Fitting an antibody to an acidic helix on CutA

The chemical problem at this site was how to grip a surface that offered little exposed hydrocarbon. The target, the divalent-cation tolerance protein CutA from the Parcubacteria group, presented a helix crowded with carboxylates, beside a stretch bearing lysines and histidines. The binder was an antibody Fv. All the structures and binding verdicts here came from computation, and none from experiment.

The target sequence: MTILYLVAANESEADEIAASLLEQKLIACAKKFETKSIFRWQGEIKKASEVILLLETEDRLFDEIEKEIAKVHSHKTFVLASIPTDKVSRGVKEWLEEELKQP

The starting binder: VH: EVQLLESGGGLVQPGGSLRLSCAASGFLFGFWAMSWVRQAPGKGLEWVSAISSSGGTIYYADSVKGRFTISRDNSKNTLYLQMNSLRAEDTAVYYCAKVELLRRALSFWGQGTLVTVSS VL: DIVMTQSPDSLAVSLGERATINCKSSQSLLDSDYERNALAWYQQKPGQPPKLLIYWASNRLSGVPDRFSGSGSGTDFTLTISSLQAEDVAVYYCQQSYSDLLTFGQGTKVEIK

Predicted starting complex, target first:
């Protein structure tokens, strides 16, 4: 199992990205978290209200997920980071095999 | 497979009412905004109404505002259009369409249902 | 409120030749947050519902042939069919989604010469 960290600009973007990835069986789950961000951009410090998505999937699907998100993401450069897991609880591997797009 | 199937069209007299339905399948209906678009015979496309995924935000074209009501039942994967006080100029094929807010476009359209308003 | 005007109303093009359809909006469609123009193109073949071809003025939907391309910005937009095929005979509509109140152009009929 791999967890993908994604930052979406707002709730609508997060919901549509999550729905699209679930419908295509590219992720098994999306966890949404509202957040306030403070960041550097083009030499300035900016603030935004954003949405964090944690996407539960497998590493083999990363490139396809990135391509799908790039089609619709509001920013030309967006944060998508892979967080590998070491161990998962019983049944999680079988759940991912059942729910995700086959190799 | 995305499917949208409109129904409820027919012949009605001016001042009458009809309720259109659009049955959705093959996608997570409750996560997507939806729209009605109409096309009078031999004419172009006219946007009618849109509704957010939750039903909390609704827009109408001025030509139908106050007479038409868009609604949805996410438990039944169904979009509705209640049309009251119908006029001859409401005669059209009515299309149900899936809205993608991030693409700012109507990404999938049903086959349409014909509404004819005539005395 | 945003008026969309297409030109020409009708266009006859020989097979394999370029077809060019223009769309003009009564105000800029540039979304400052997305840095993209809120314009879509649709194809409607006889007896069929419309199909989405192009979104954000220039982005081709998956499955749309490479011969279709969109360009332009602000108020002036173009749909180009680089080499017209028989199956491209249709009416083409531009549509703005800058406003919450969507509007379509009047349509451009493309025929084989």
């Amino acid at each position: 199992m791999t967890i993908l960290y994604l930052v979406a600009a707002n709730e609508s973007e997060a919901d549509e990205i999550a729905a699209s990835l679930l419908e295509q069986k590219l992720i098994a789950c999306a966890k949404k978290f509202e957040t306030k961000s403070i960041f550097r951009w083009q030499g300035e410090i900016k603030k935004a209200s954003e949405v964090i998505l944690l996407l539960e999937t497998e590493d083999r699907l990363f490139d396809e997920i990135e391509k799908e998100i790039a089609k619709v993401h509001s920013h030309k450069t967006f944060v998508l980071a892979s967080i590998p897991t070491d161990k998962v609880s019983r049944g999680v591997k079988e759940w991912l095999e059942e729910e995700l797009k086959q190799p | 497979e995305v499917q949208l199937l409109e129904s409820g069209g027919g012949l009605v007299q001016p001042g009458g009412s009809l309720r259109l339905s659009c049955a959705a399948s093959g996608f997570l209906f409750g996560f997507w905004a939806m729209s009605w678009v109409r096309q009078a015979p031999g004419k172009g496309l006219e946007w009618v109404s849109a509704i957010s995924s939750s039903g909390g935000t609704i827009y109408y074209a001025d030509s139908v505002k106050g007479r038409f009501t868009i609604s949805r039942d996410n438990s039944k994967n169904t979009l509705y259009l209640q049309m009251n006080s119908l006029r001859a100029e409401d005669t059209a094929v009515y299309y149900c369409a899936k809205v993608e807010l991030l693409r700012r476009a109507l990404s999938f359209w049903g086959q349409g249902t014909l509404v004819t308003v005539s005395s | 409120d945003i008026v969309m005007t297409q030109s020409p109303d009708s266009l006859a093009v020989s097979l394999g030749e370029r077809a060019t359809i223009n769309c003009k909006s009564s105000q800029s469609l540039l979304d400052s947050d997305y840095e993209r123009n809120a314009l879509a193109w649709y194809q409607q073949k006889p007896g069929q519902p419309p199909k989405l071809l192009i979104y954000w003025a220039s982005n081709r939907l998956s499955g749309v042939p490479d011969r279709f391309s969109g360009s332009g910005s602000g108020t002036d937009f173009t749909l180009t069919i680089s080499s017209l095929q028989a199956e491209d005979v249709a009416v083409y509509y531009c549509q703005q989604s800058y406003s919450d109140l969507l509007t379509f152009g009047q349509g451009t009929k493309v025929e084989i010469k």

Numbering runs sequentially along each chain, without an antibody scheme. H: and L: mark the binder's heavy and light chains, and unprefixed residues belong to the target. Each variant was built on, and compared with, the best design up to that point, the parent sequence.

The first variant was H:F31→I/L:Y34→L/L:R36→E, and the predicted result was a large loss of binding. In the parent sequence, H:F31 in CDR-H1 rested on A19, while in CDR-L1, L:Y34 lay against S74 and L:R36 brushed A70, K71 and H73. The variant had no reliable placement. Removing both rings or reversing the charge could have been responsible.

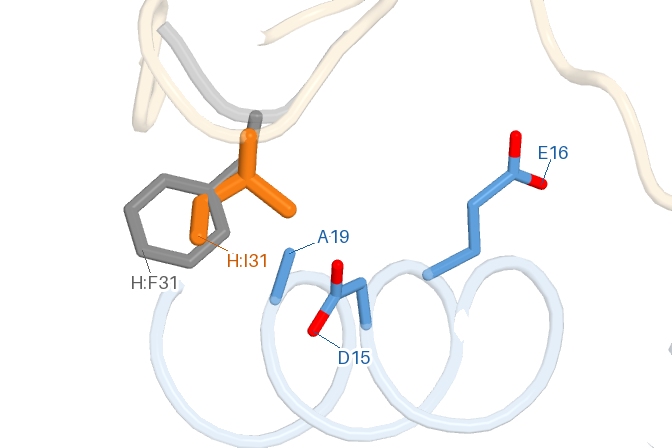
H:F31→I near D15, E16 and A19, with the old side chain gray, the new one orange and the target's residues blue. In every panel, a dashed line is a polar contact in that particular model; the text counts only contacts that most of the models share.

The complex with H:F27→E/H:W32→R/L:Y55→W was modelled as much looser, with no convincing pose. H:F27 had only grazed E23, and framework residue L:Y55 had grazed K71. H:W32, however, had covered E16, A19, S20 and E23 and hydrogen-bonded to E23. Arginine may complement acids, but it probably replaced that broad ring poorly.

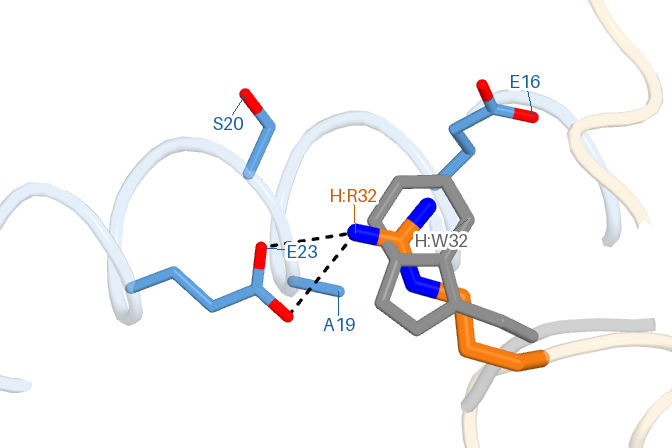
H:W32→R beside E16, A19, S20 and E23.

For H:K98→Y, predicted association was strongly disfavored, and the binder could not be placed confidently. This lysine at the base of CDR-H3 had scarcely reached E23, so direct contact explained little. Its charge may have mattered near the acidic helix, or tyrosine may have disturbed the loop.

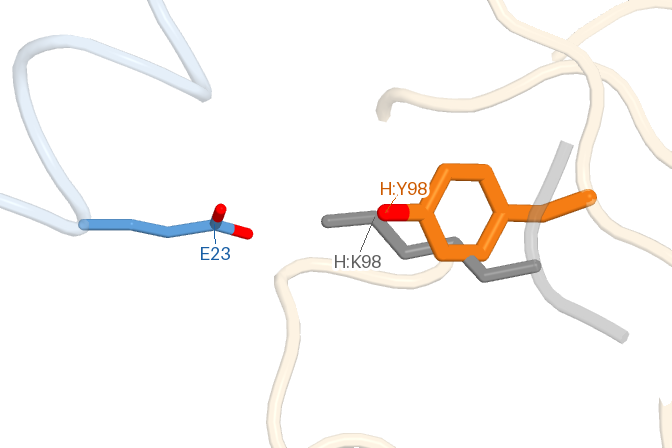
H:K98→Y with E23.

With H:F31→Y/H:W32→Y/L:L30→F, computed binding came out about level with the parent sequence, which was retained. H:Y31 kept A19 and added D15. H:Y32 gave up S20 but preserved the other packing and the hydrogen bond to E23, suggesting that a smaller ring with a donor could serve. Neither residue at L:30 made steady contact.

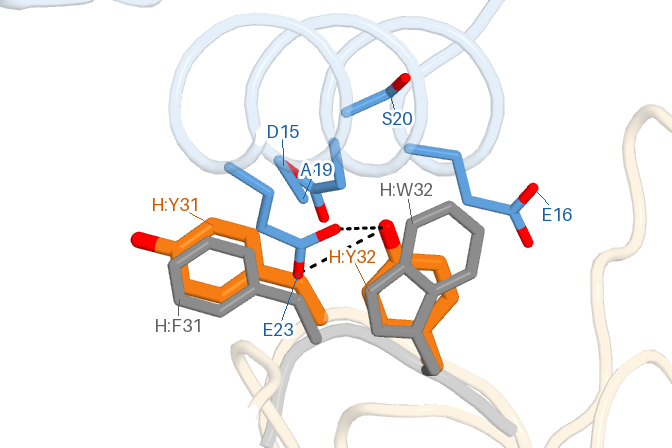
H:W32→Y and H:F31→Y along D15, E16, A19, S20 and E23.

H:F27→H/H:L28→F/H:V99→I gave what was likely a far looser complex, without a dependable pose. H:F27 and H:V99 had been marginal at the interface, but H:L28 had packed against A19 and E23, with its backbone hydrogen-bonded to E23. A rigid ring there might have displaced that backbone, although the changes were not separated.

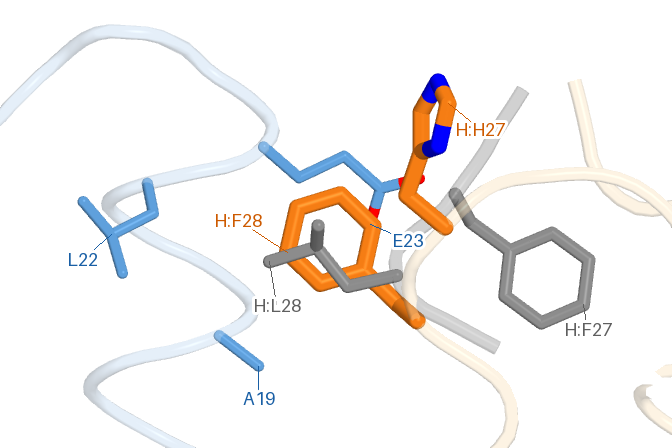
H:L28→F and H:F27→H near A19, L22 and E23.

Association of H:L101→N/H:L102→Y/L:Y34→I was predicted to be heavily disfavored, and no clear pose emerged. Both CDR-H3 leucines had packed on E16 and bonded to it through their backbones, and H:L102 had also touched E13 and V72. Reshaping them plausibly upset this anchor, while L:34 also lost the ring that had met S74.

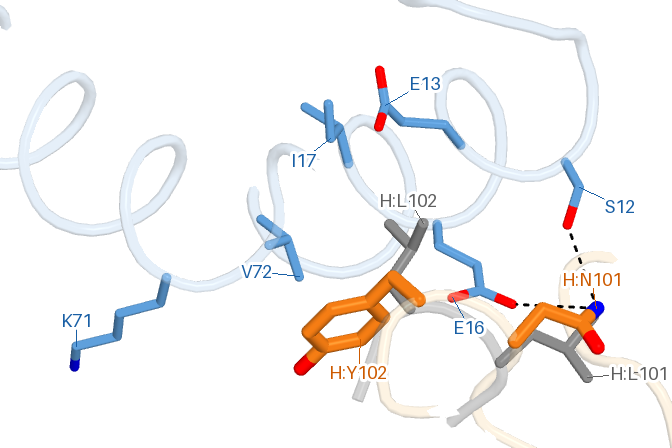
H:L102→Y and H:L101→N among S12, E13, E16, I17, K71 and V72.

For H:F31→G/H:W32→Y/L:D33→R, the computed result was a gain, and this became the parent sequence. H:G31 traded packing on A19 for a backbone-to-backbone hydrogen bond with E16, and H:Y32 kept the bond to E23. L:R33 packed on A9, where the aspartate had merely skimmed S74. Elsewhere, H:L28 reached L22 and H:S53 in CDR-H2 packed and hydrogen-bonded with D15, though H:L101 lost its packing on E16 and H:R103 left V72. Glycine may have let the loop approach more closely, but the credit belonged to the set.

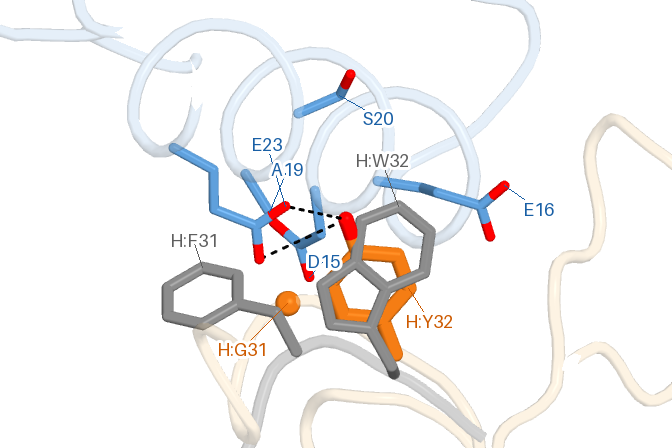
H:W32→Y and H:F31→G against D15, E16, A19, S20 and E23.

The complex bearing H:L102→E was predicted to be tighter, and the change was carried forward. The leucine had by then packed on E13, E16, I17 and V72. Glutamate kept the backbone bond to E16 and lay against K71, whose positive charge perhaps offset repulsion from nearby E16. H:S54 gained a hydrogen bond to E11, L:E35 formed a salt bridge with K76, and H:L101 regained its packing on E16. H:E100 no longer sat so close to that acid, while L:R33 left A9 and L:Y34 lost a bond to E13.

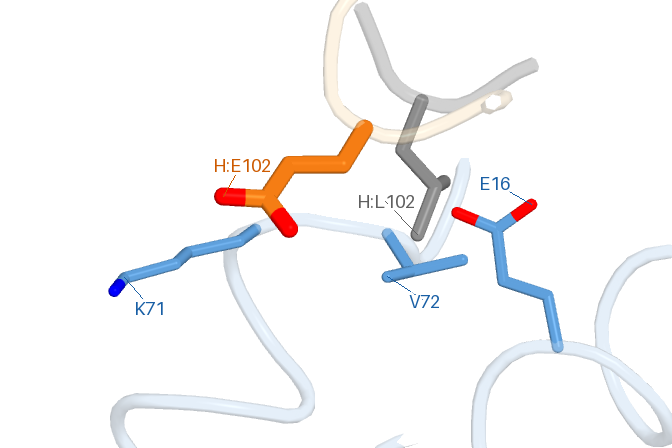
H:L102→E with E16, K71 and V72, the old binder laid onto the new pose.

With H:I58→T/H:E100→T/L:Y34→F, modelled association was sharply disfavored. H:58 made no steady contact in either form, and H:100 still only grazed E16. Without its hydroxyl, L:34 lost a hydrogen bond to the V72 backbone and packed on S74 and H75. The pose shifted, adding contacts at N10 and K76 but costing the H:S54 bond to E11 and the H:S53 packing on D15.

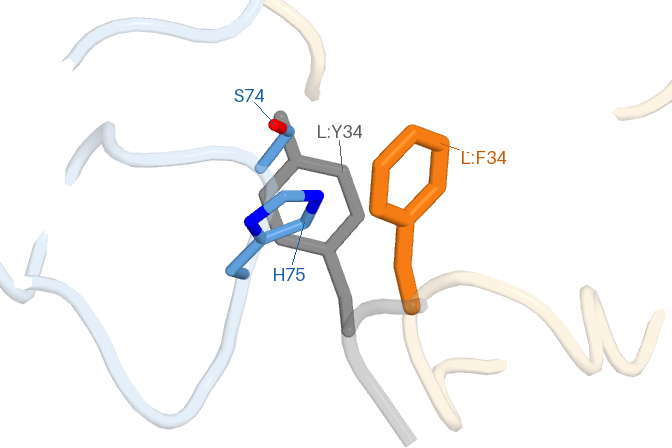
L:Y34→F beside S74 and H75, the old binder laid onto the new pose.

For H:E100→T/L:Y34→F/L:Y98→H, predicted binding improved, giving a new parent sequence. This time L:F34 settled on K71 and V72, and L:R33 hydrogen-bonded to the backbone of A70, H73 and H75, an arrangement suited to arginine's multiple donors. H:T100 remained peripheral, though it removed an acid near E16. This variant differed from the previous one only at H:58 and at L:98 in CDR-L3. Neither held steady contact with the target, so their influence was presumably indirect.

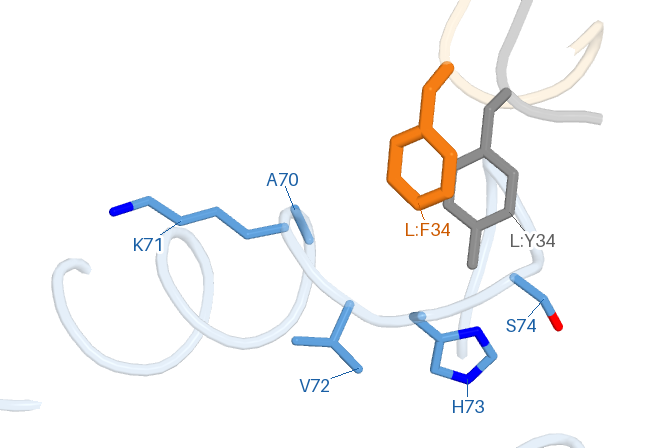
L:Y34→F with A70, K71, V72, H73 and S74.

H:L28→V/H:G30→H/H:G31→N was expected to make a much looser complex and yielded no trustworthy pose. H:L28 had spanned A19, L22 and E23, H:G30 had brushed D15, and H:G31 had bonded to the E16 backbone. Valine may have been too short, and replacing the glycines may have crowded the loop.

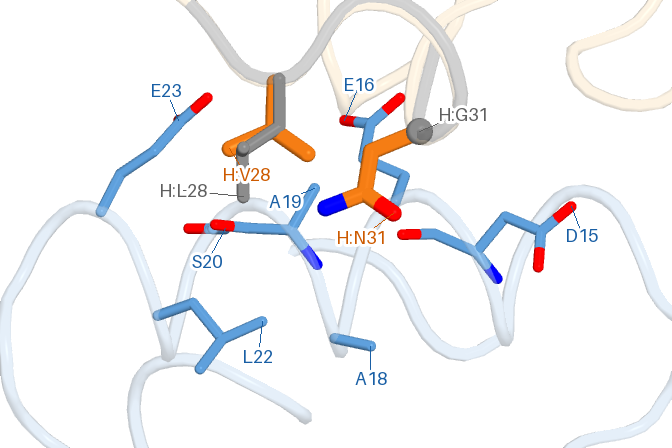
H:G31→N and H:L28→V near D15, E16, A19, L22 and E23, the variant laid onto the earlier design's pose.

For H:L102's successor change, H:E102→D, computed association was strongly disfavored, with no settled placement. The charge was unchanged, so geometry probably mattered. One methylene shorter, aspartate may have failed to reach K71 while holding its charge near the backbone that bonded to E16.

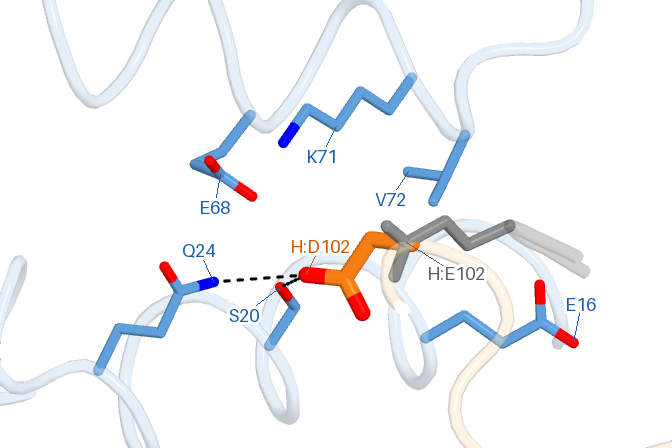
H:E102→D among E16, S20, Q24, E68, K71 and V72.

H:V99→Y was predicted to bind about as well as the parent sequence, and was not kept. Either side chain hardly touched E16. H:L101 picked up S12 and L:F34 picked up S74, while L:R33 lost its backbone hydrogen bonds, suggesting that those bonds were not indispensable.

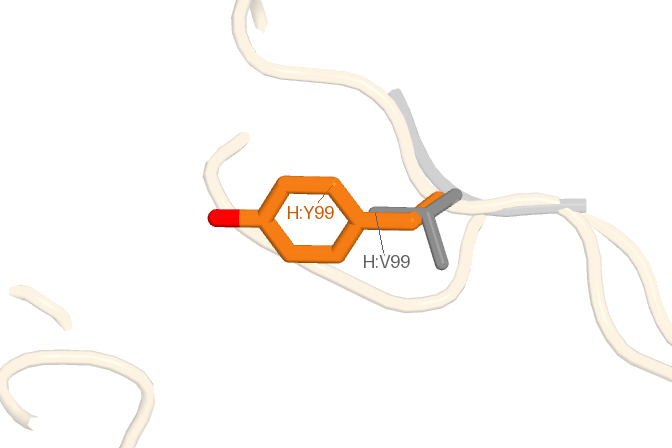
H:V99→Y, with no target residue close enough to be drawn.

The complex with H:G31→Q was modelled as far looser, with no credible pose. Glycine's contact had been through its backbone, to E16. Aromatic rings had fitted here in earlier designs, so the inference was that the later, closer approach left little room for a side chain.

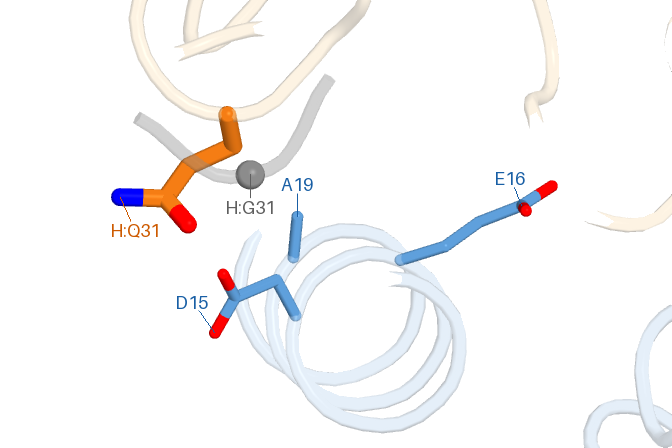
H:G31→Q near D15, E16 and A19.

For H:L28→R/H:L101→G/L:R33→E, predicted association was greatly disfavored, and placement was again uncertain. H:L28 had covered A19, L22 and E23, and H:L101 had covered E13, E16 and V72. Both leucines were gone, and glutamate could not donate the hydrogen bonds that L:R33 had made around H73. Any of these losses might have contributed.

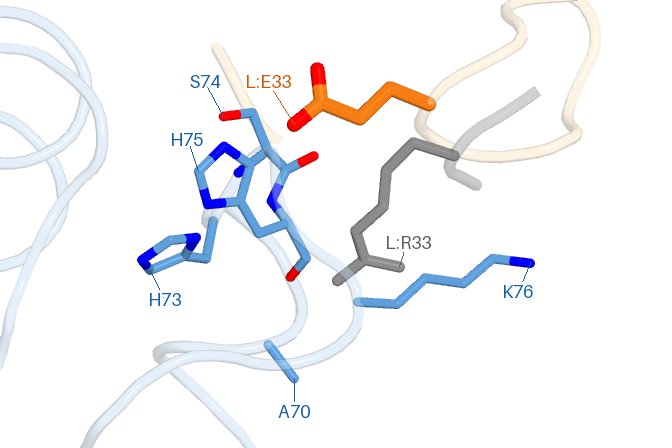
L:R33→E beside A70, H73, S74, H75 and K76, the variant laid onto the earlier design's pose.

The best design overall was therefore the tenth variant, which carried H:F31→G/H:W32→Y/H:E100→T/H:L102→E/L:D33→R/L:Y34→F/L:Y98→H. It had a confidently modelled interface and far better predicted binding than the start.

Its sequence: VH: EVQLLESGGGLVQPGGSLRLSCAASGFLFGGYAMSWVRQAPGKGLEWVSAISSSGGTIYYADSVKGRFTISRDNSKNTLYLQMNSLRAEDTAVYYCAKVTLERRALSFWGQGTLVTVSS VL: DIVMTQSPDSLAVSLGERATINCKSSQSLLDSRFERNALAWYQQKPGQPPKLLIYWASNRLSGVPDRFSGSGSGTDFTLTISSLQAEDVAVYYCQQSHSDLLTFGQGTKVEIK

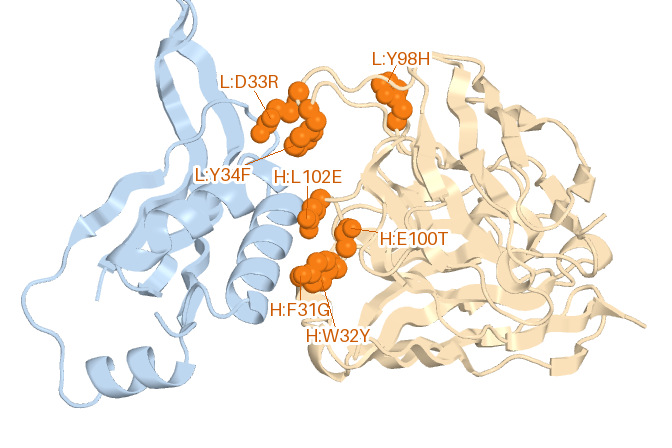
The whole final complex, with the target pale blue, the binder pale orange and the side chains that differ from the start as orange spheres.

The predictions favored a binder that met the acidic helix with backbone and hydroxyl hydrogen bonds, supported by hydrophobic packing. That meant glycine at H:31 against E16, an aromatic donor at H:32 for E23, leucines at H:28 and H:101, and serines at H:53 and H:54 for D15 and E11. On the neighboring stretch, they favored glutamate at H:102 toward K71, arginine at L:33, a ring at L:34 and glutamate at L:35 for K76, though the light-chain preferences were never tested singly. The clearest things to avoid were tyrosine in place of H:K98, aspartate at H:102 and glutamine at H:31. Replacing the leucines at H:28 or H:101 also looked risky, on the weaker evidence of combined changes.